Q: The target is an anti-sigma factor antagonist from Planctomycetota, with this sequence: MSQPTPHLKVANDGQVTVVELTPKKILDEMSIMQIGQQLYALAAGSASPRMALDFTNVAHMSSSALGVLITLHKRVREKGGRMVLCNIQPAIYEIFAITRLNEIFSIQANRQEAILALQ

The starting minibinder is: MSEEEEFKEFAKSFMIVNFLKFVRKARKKFGKLSKEEKRLIMLTIIKAGNDDSEETQKLIKKVFKDKKLKKIVLDAVKEANQ

Predicted structure:
């Protein structure tokens, strides 16, 4: 019996759930589906989720992976929670700016600022 | 497979860091894209690769009703299949 390898490192800092995306590349459909289900479960497991997503390790992602973030944001908001993204590399951030997703998502420079924004 | 279904398959694998290259190629072939056109195309690719919601279907239909935008996305699908 095999166990799937987690794509997320999860820790709590007070009321904030800190989620580090561990893969450098988030490209294939199976990994994206697994990451999405894990993120949605973390949001569902709290009455008012406060989530900081740390992209330190992420250099490449497909459009499907970004779609998961849009869905997650909606689900978090539906529960009266908040999510903050951090450590997004410049090339990826530029796409947020072009699509105006940077106006929807709260984006901070680093993990510590993301945690503070969720206080 | 319909043109919309082919577009959805293209969208699932589209790497977002390649969007600027995509826009540069489209500009050369089909002319300048407004900020609103760039936003619509990219947001539609993101959504189409992720879900089949009514919002996503409306975005796809909006792109496919615009002659210029439809040509741009179908050219990208054709190029990806080469």
């Amino acid at each position: 019996m095999s166990q799937p390898t987690p794509h997320l490192k999860v820790a709590n800092d007070g009321q904030v759930t800190v989620v580090e995306l561990t893969p450098k590349k988030i490209l294939d459909e199976m990994s994206i589906m697994q990451i999405g289900q894990q993120l949605y479960a973390l949001a569902a497991g709290s009455a008012s989720p406060r989530m900081a997503l740390d992209f330190t390790n992420v250099a490449h992602m497909s459009s499907s992976a970004l779609g998961v973030l849009i869905t997650l944001h909606k689900r978090v908001r539906e529960k009266g929670g908040r999510m903050v993204l951090c450590n997004i590399q410049p090339a990826i951030y530029e796409i947020f700016a072009i699509t105006r997703l940077n106006e929807i998502f709260s984006i901070q420079a680093n993990r510590q600022e993301a945690i503070l924004a969720l206080q | 497979m319909s043109e919309e279904e082919e577009f959805k398959e293209f969208a699932k694998s589209f790497m977002i860091v390649n969007f600027l290259k995509f826009v540069r190629k489209a500009r050369k072939k089909f002319g300048k894209l407004s900020k609103e056109e760039k936003r619509l195309i990219m947001l539609t690719i993101i959504k189409a690769g992720n879900d089949d919601s009514e919002e996503t279907q409306k975005l796809i239909k909006k792109v496919f009703k615009d002659k210029k935008l439809k040509k741009i996305v179908l050219d990208a699908v054709k190029e990806a299949n080469q």

A: Every structure and binding outcome here is a computer prediction, not a measurement.

Q: Would you expect I16→G in the binder to destabilise the complex?

A: Yes, it is predicted to. I16, in helix 2, pairs its backbone with target M61 and nestles among target M61, S63, L66 and I95. The variant can't be placed reliably, but glycine presumably leaves that largely hydrophobic patch uncovered. The starting design remains the parent, the best so far and the base for the next step.

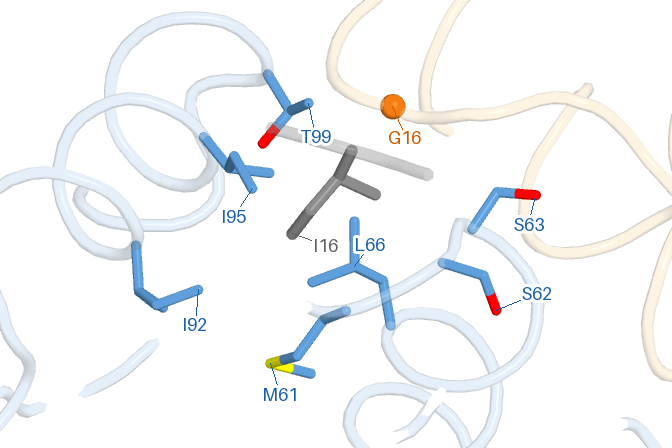
I16→G, with the old side chain in gray, the new residue in orange, and target residues including M61, L66 and I95 in blue. The close-ups each come from a single predicted structure, whose polar contacts are dashed; a bond that most other predictions lack is treated as absent in the text.

Q: Is N50→K something I'd regret ordering?

A: Probably; predicted binding gets worse. N50, in helix 3, hydrogen-bonds to target T71 and the backbone of target G67 and V68. No dependable structure emerges with lysine, which may be too long for this close approach.

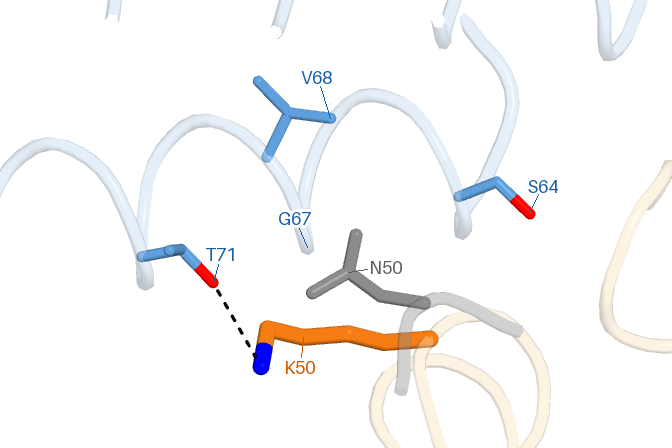
N50→K near target G67, V68 and T71.

Q: True or false: I16→S/E36→Y/R39→Y would outperform the parent.

A: False, it is expected to underperform, and its placement is uncertain. In the parent's helix 3, E36 only grazes target R100, while R39 hydrogen-bonds to target T99's backbone. Losing hydrophobic I16 is a plausible cause, but isn't isolated.

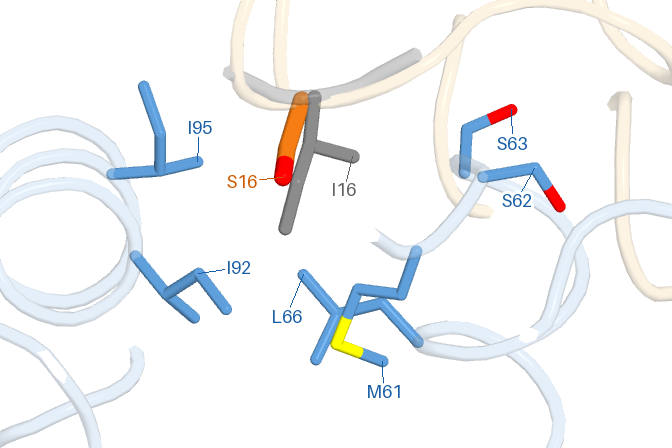
I16→S overlaid on the parent's pose, near target M61, L66 and I95.

Q: Would ordering N50→V give me a better binder?

A: No, an equivalent one is predicted, so N50 stays. Valine gives up the hydrogen bonds and rests against target S64 and G67. Compact packing can apparently stand in for those bonds.

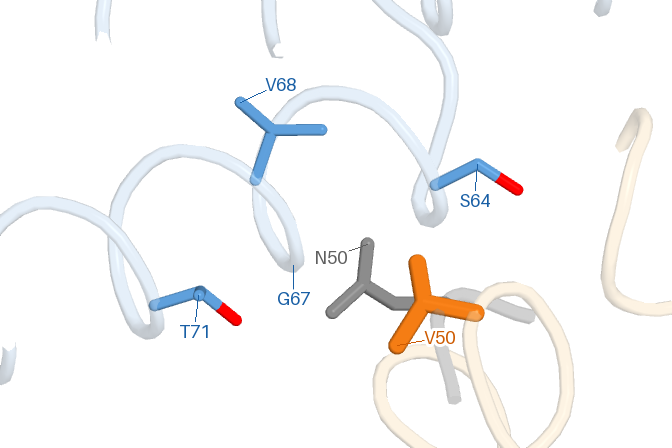
N50→V near target S64, G67 and T71.

Q: Is binding preserved with F14→W?

A: No, it's predicted to fall. F14, in the loop before helix 2, makes a backbone-to-backbone hydrogen bond with target S63. A larger ring might disturb the loop, but there is no trustworthy pose to show it.

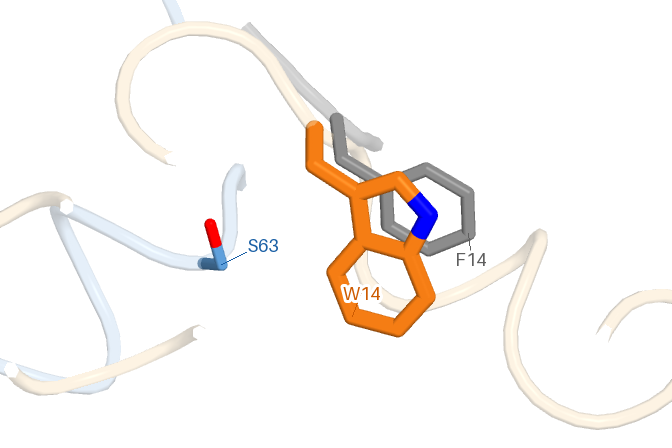
F14→W beside target S63.

Q: Could F14→Q/K38→E/R39→V give a tighter hold?

A: No, the modelled hold is looser, with no clear binding arrangement. The parent's K38 hardly reaches target I98, whereas R39 lies against target T99 and R100. Shortening R39 could cost those contacts, though any of the three mutations may matter.

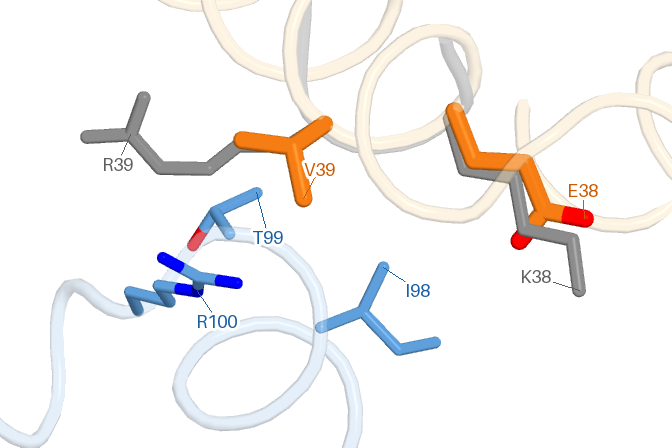
K38→E/R39→V overlaid on the parent's pose, near target I98, T99 and R100.

Q: Would you expect K38→N/I46→W/N50→Q to destabilise the complex?

A: Yes, that is the prediction. All three sit in helix 3, where I46 fits against target S63 and L66. Tryptophan may crowd that spot, but with several mutations and no reliable structure, that is a guess.

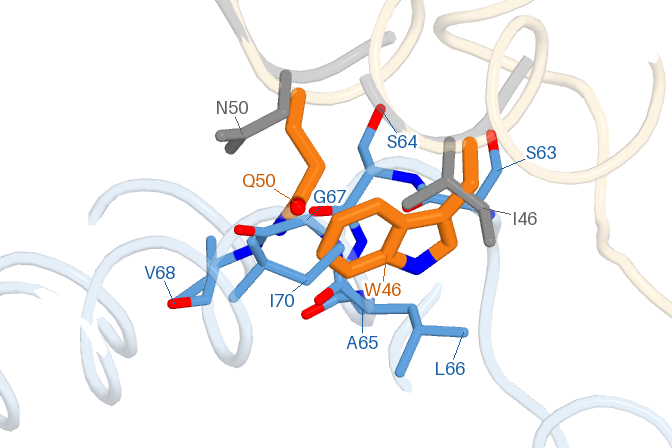
I46→W/N50→Q overlaid on the parent's pose, near target S63, L66 and G67.

Q: Would I regret ordering I16→E/L20→Y/E36→V?

A: Probably; computed binding weakens, and the pose is unresolved. Glutamate would bring a charge into I16's hydrophobic site, which is usually costly. Enlarging L20, which leans from helix 2 onto target E94, or replacing E36 may contribute.

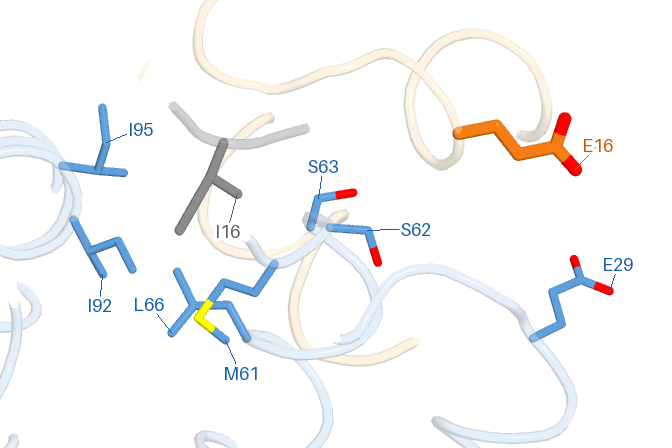
I16→E overlaid on the parent's pose, near target M61, L66 and I95.

Q: True or false: M15→D would outperform the parent.

A: True, by a wide predicted margin, and it becomes the parent. Like methionine, this loop aspartate sits against target L27 and H60, but it also hydrogen-bonds to the histidine. Binder V17 gains contact with target H60 and A91, and binder L43 with target T99. Hydrogen bonds from binder A11 to target S63 and binder N50 to target G67 disappear. A short polar partner for H60 plausibly anchors the loop.

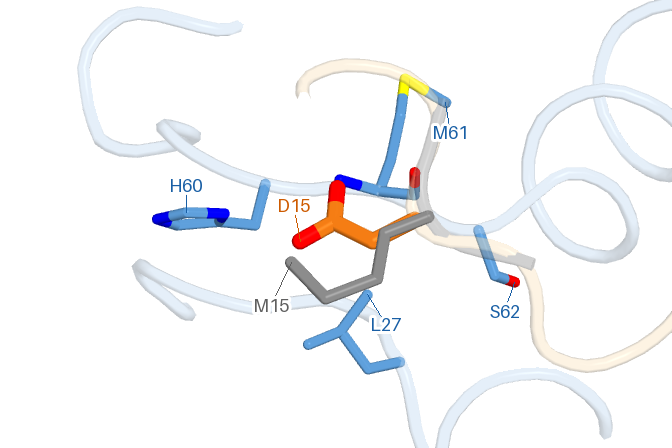
M15→D near target L27 and H60.

Q: Would ordering F19→Y give me a better binder?

A: No, a far worse one is predicted. Either ring, projecting from helix 2, meets target I95 and I98, where a hydroxyl may be unwelcome. Binder R39 also loses its grip on target T99, but other contacts form, so the size of the drop isn't fully explained.

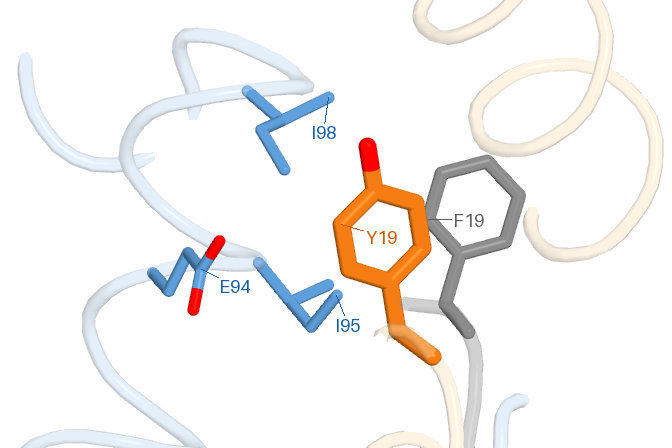
F19→Y near target E94, I95 and I98.

Q: Is binding preserved with A11→T/K12→Q/L20→V?

A: No, predicted binding is reduced. In helix 1, T11 gains a backbone hydrogen bond to target S63, and Q12 keeps lysine's to target S64. V20 scarcely reaches target E94, so lost leucine packing is one possible cause.

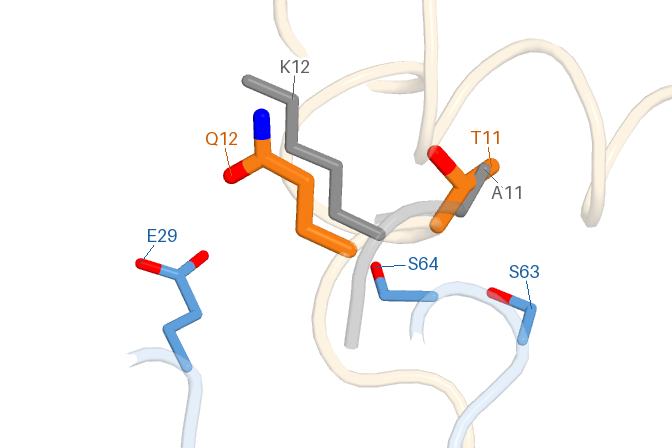
A11→T/K12→Q near target E29, S63 and S64.

Q: Could K38→L/L43→V/I45→F give a tighter hold?

A: Yes, a tighter one is predicted, and all three helix 3 mutations enter the parent. L38 settles against target I98, which lysine only brushes, and V43 keeps the contact with target T99. F45's backbone hydrogen-bonds to target S63, which I45 hardly meets. Contacts shift elsewhere too: binder V17 gains target I95 as binder F19 loses it. Better hydrophobic coverage may help, but no single mutation can take the credit.

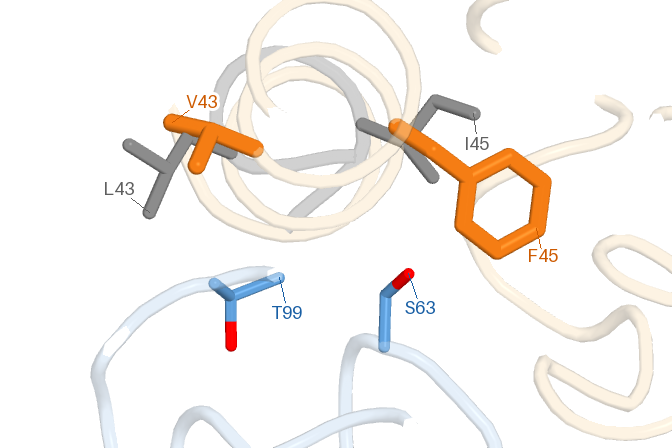
L43→V/I45→F near target S63 and T99.

Q: Would you expect A11→T/S13→M/V43→F to destabilise the complex?

A: Yes, the modelled complex is less stable. T11 keeps the backbone bond to target S63, and M13, in helix 1, newly reaches target D28, E29 and I32. F43, however, largely loses valine's contact with target T99, perhaps because the ring fits poorly.

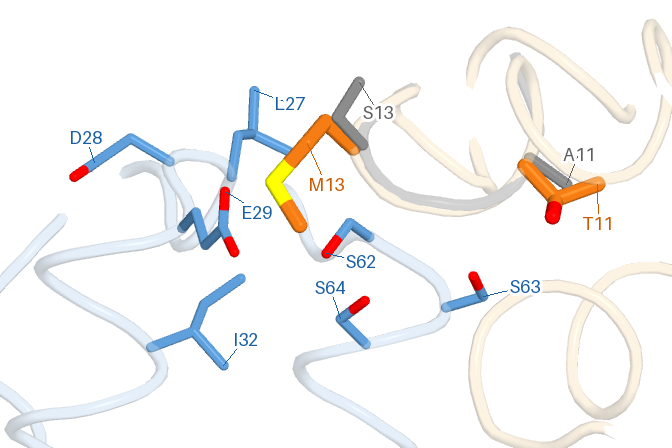
A11→T/S13→M near target D28, E29, I32 and S63.

Q: Is S13→T/F14→Y/R39→Q something I'd regret ordering?

A: Not really; predicted binding is about unchanged, and the parent stays. T13 picks up target E29, while Y14 remains peripheral. Q39 gives up packing against target R100 but also removes a positive charge beside it, so the effects may cancel.

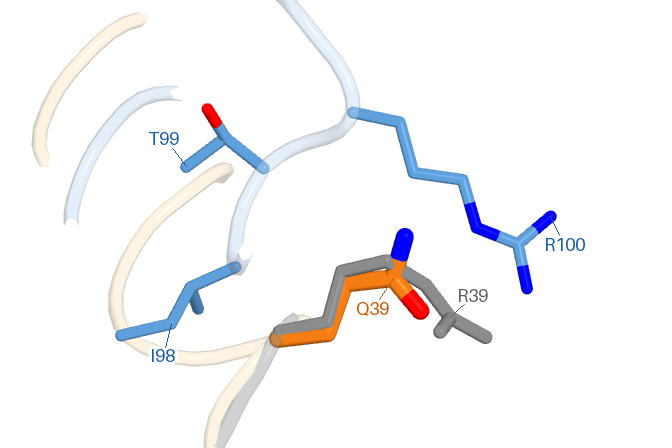
R39→Q near target I98, T99 and R100.

Q: True or false: G49→L would outperform the parent.

A: False, it is predicted to fall far behind. G49, in helix 3, just skims target S63 and S64. Leucine presses on S64, and binder F45 loses its backbone bond to S63. The helix probably needs glycine's small size to sit properly here.

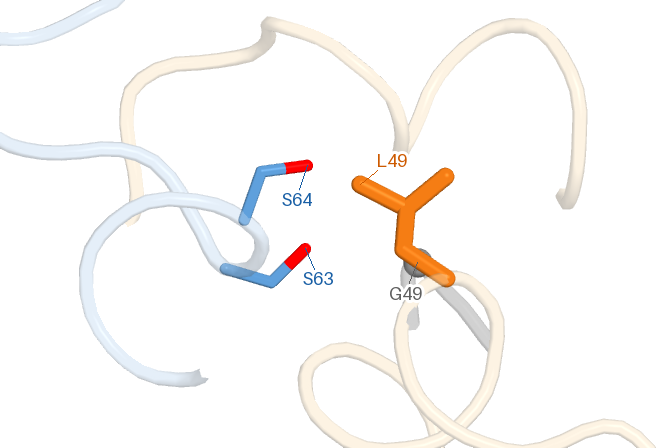
G49→L near target S63 and S64.

Q: Would ordering S13→T alone give me a better binder?

A: No, the prediction is a tie, so it isn't kept. Serine and threonine both make only glancing contact with target L27 and S62, leaving little to gain or lose.

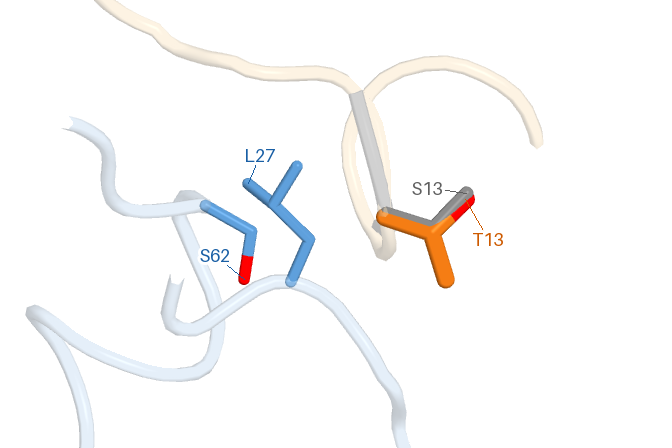
S13→T near target L27 and S62.

Q: Is binding preserved with I16→Q?

A: No, computed binding drops sharply. Glutamine retains the backbone pairing with target M61 and the contacts with target L66 and I95, even adding a hydrogen bond to target S63. That seemingly can't repay the cost of putting a polar amide against hydrophobic residues.

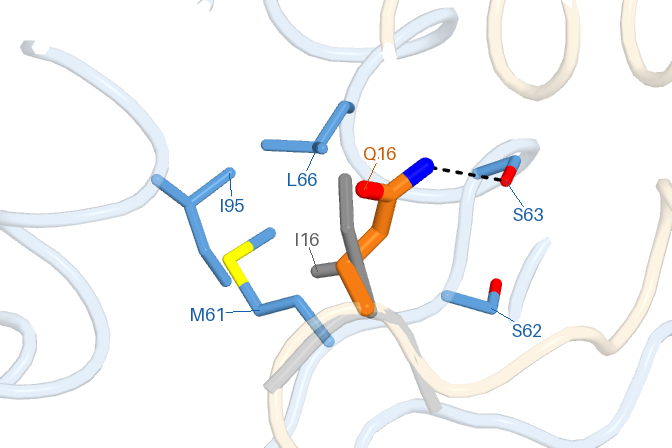
I16→Q near target M61, S63, L66 and I95.

Q: Could S13→K/D15→E/N50→H give a tighter hold?

A: No, a looser one is expected. K13 stays marginal, and H50 trades asparagine's bond to target S63 for bonds to target G67 and T71. E15 keeps target L27 but loses target H60, while binder R24 loses a salt bridge to target E94. Glutamate may be too long to engage the histidine, though this step doesn't isolate it.

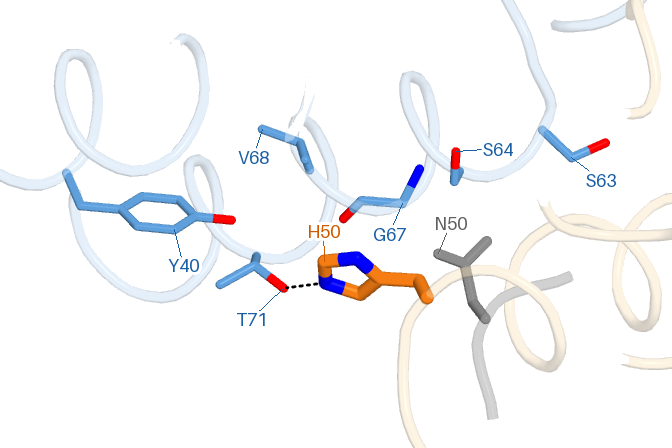
N50→H near target S63, G67, V68 and T71.

Q: Would you expect I16→F/R39→V/I46→Y to destabilise the complex?

A: Yes, the predicted loss is large. F16 keeps isoleucine's contacts and spreads onto target S62 and S63. V39 lets go of target R100, and Y46 keeps target L66 but swaps target T99 for I70. Binder L38 also leaves target I98, suggesting that the two rings may displace helix 3.

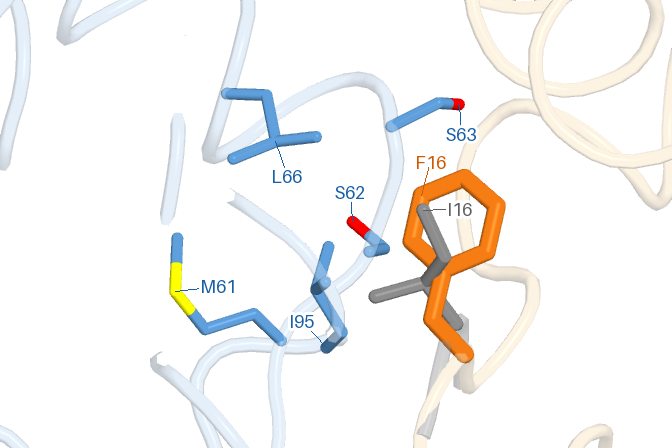
I16→F near target S62, S63, L66 and I95.

Q: Which design comes out best overall?

A: The one carrying M15→D/K38→L/L43→V/I45→F. It is predicted to bind far better than the start, with a confidently modelled interface. Its sequence is: MSEEEEFKEFAKSFDIVNFLKFVRKARKKFGKLSKEELRLIMVTFIKAGNDDSEETQKLIKKVFKDKKLKKIVLDAVKEANQ

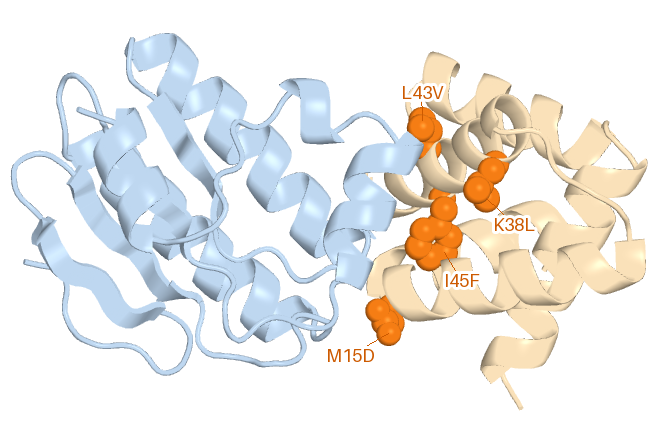
The final complex, with the target pale blue, the binder pale orange and the mutated side chains as orange spheres.

Q: What does this target want from a binder?

A: The predictions favor aspartate at binder position 15, hydrogen-bonded to target H60, beside isoleucine at 16, which pairs its backbone with target M61 and covers target L66 and I95. Nonpolar binder residues V17, L20, L38, M42, V43 and I46 extend that coverage over target I95, I98 and T99, with binder R24 pairing with target E94.

Target S63 and S64 take hydrogen bonds from the backbones of binder A11, K12 and F45, and glycine is favored nearby at binder position 49. There is some freedom elsewhere in the binder: threonine is tolerated at 13, tyrosine at 14 and glutamine at 39 alongside it, and valine at 50 in the starting design.

The predictions argue against glycine or polar residues at 16, tryptophan at 14, tyrosine at 19, leucine at 49 and lysine at 50. Aromatic rings at 16, 43 and 46 and glutamate at 15 also look unfavorable, though they appear only in combination with other mutations.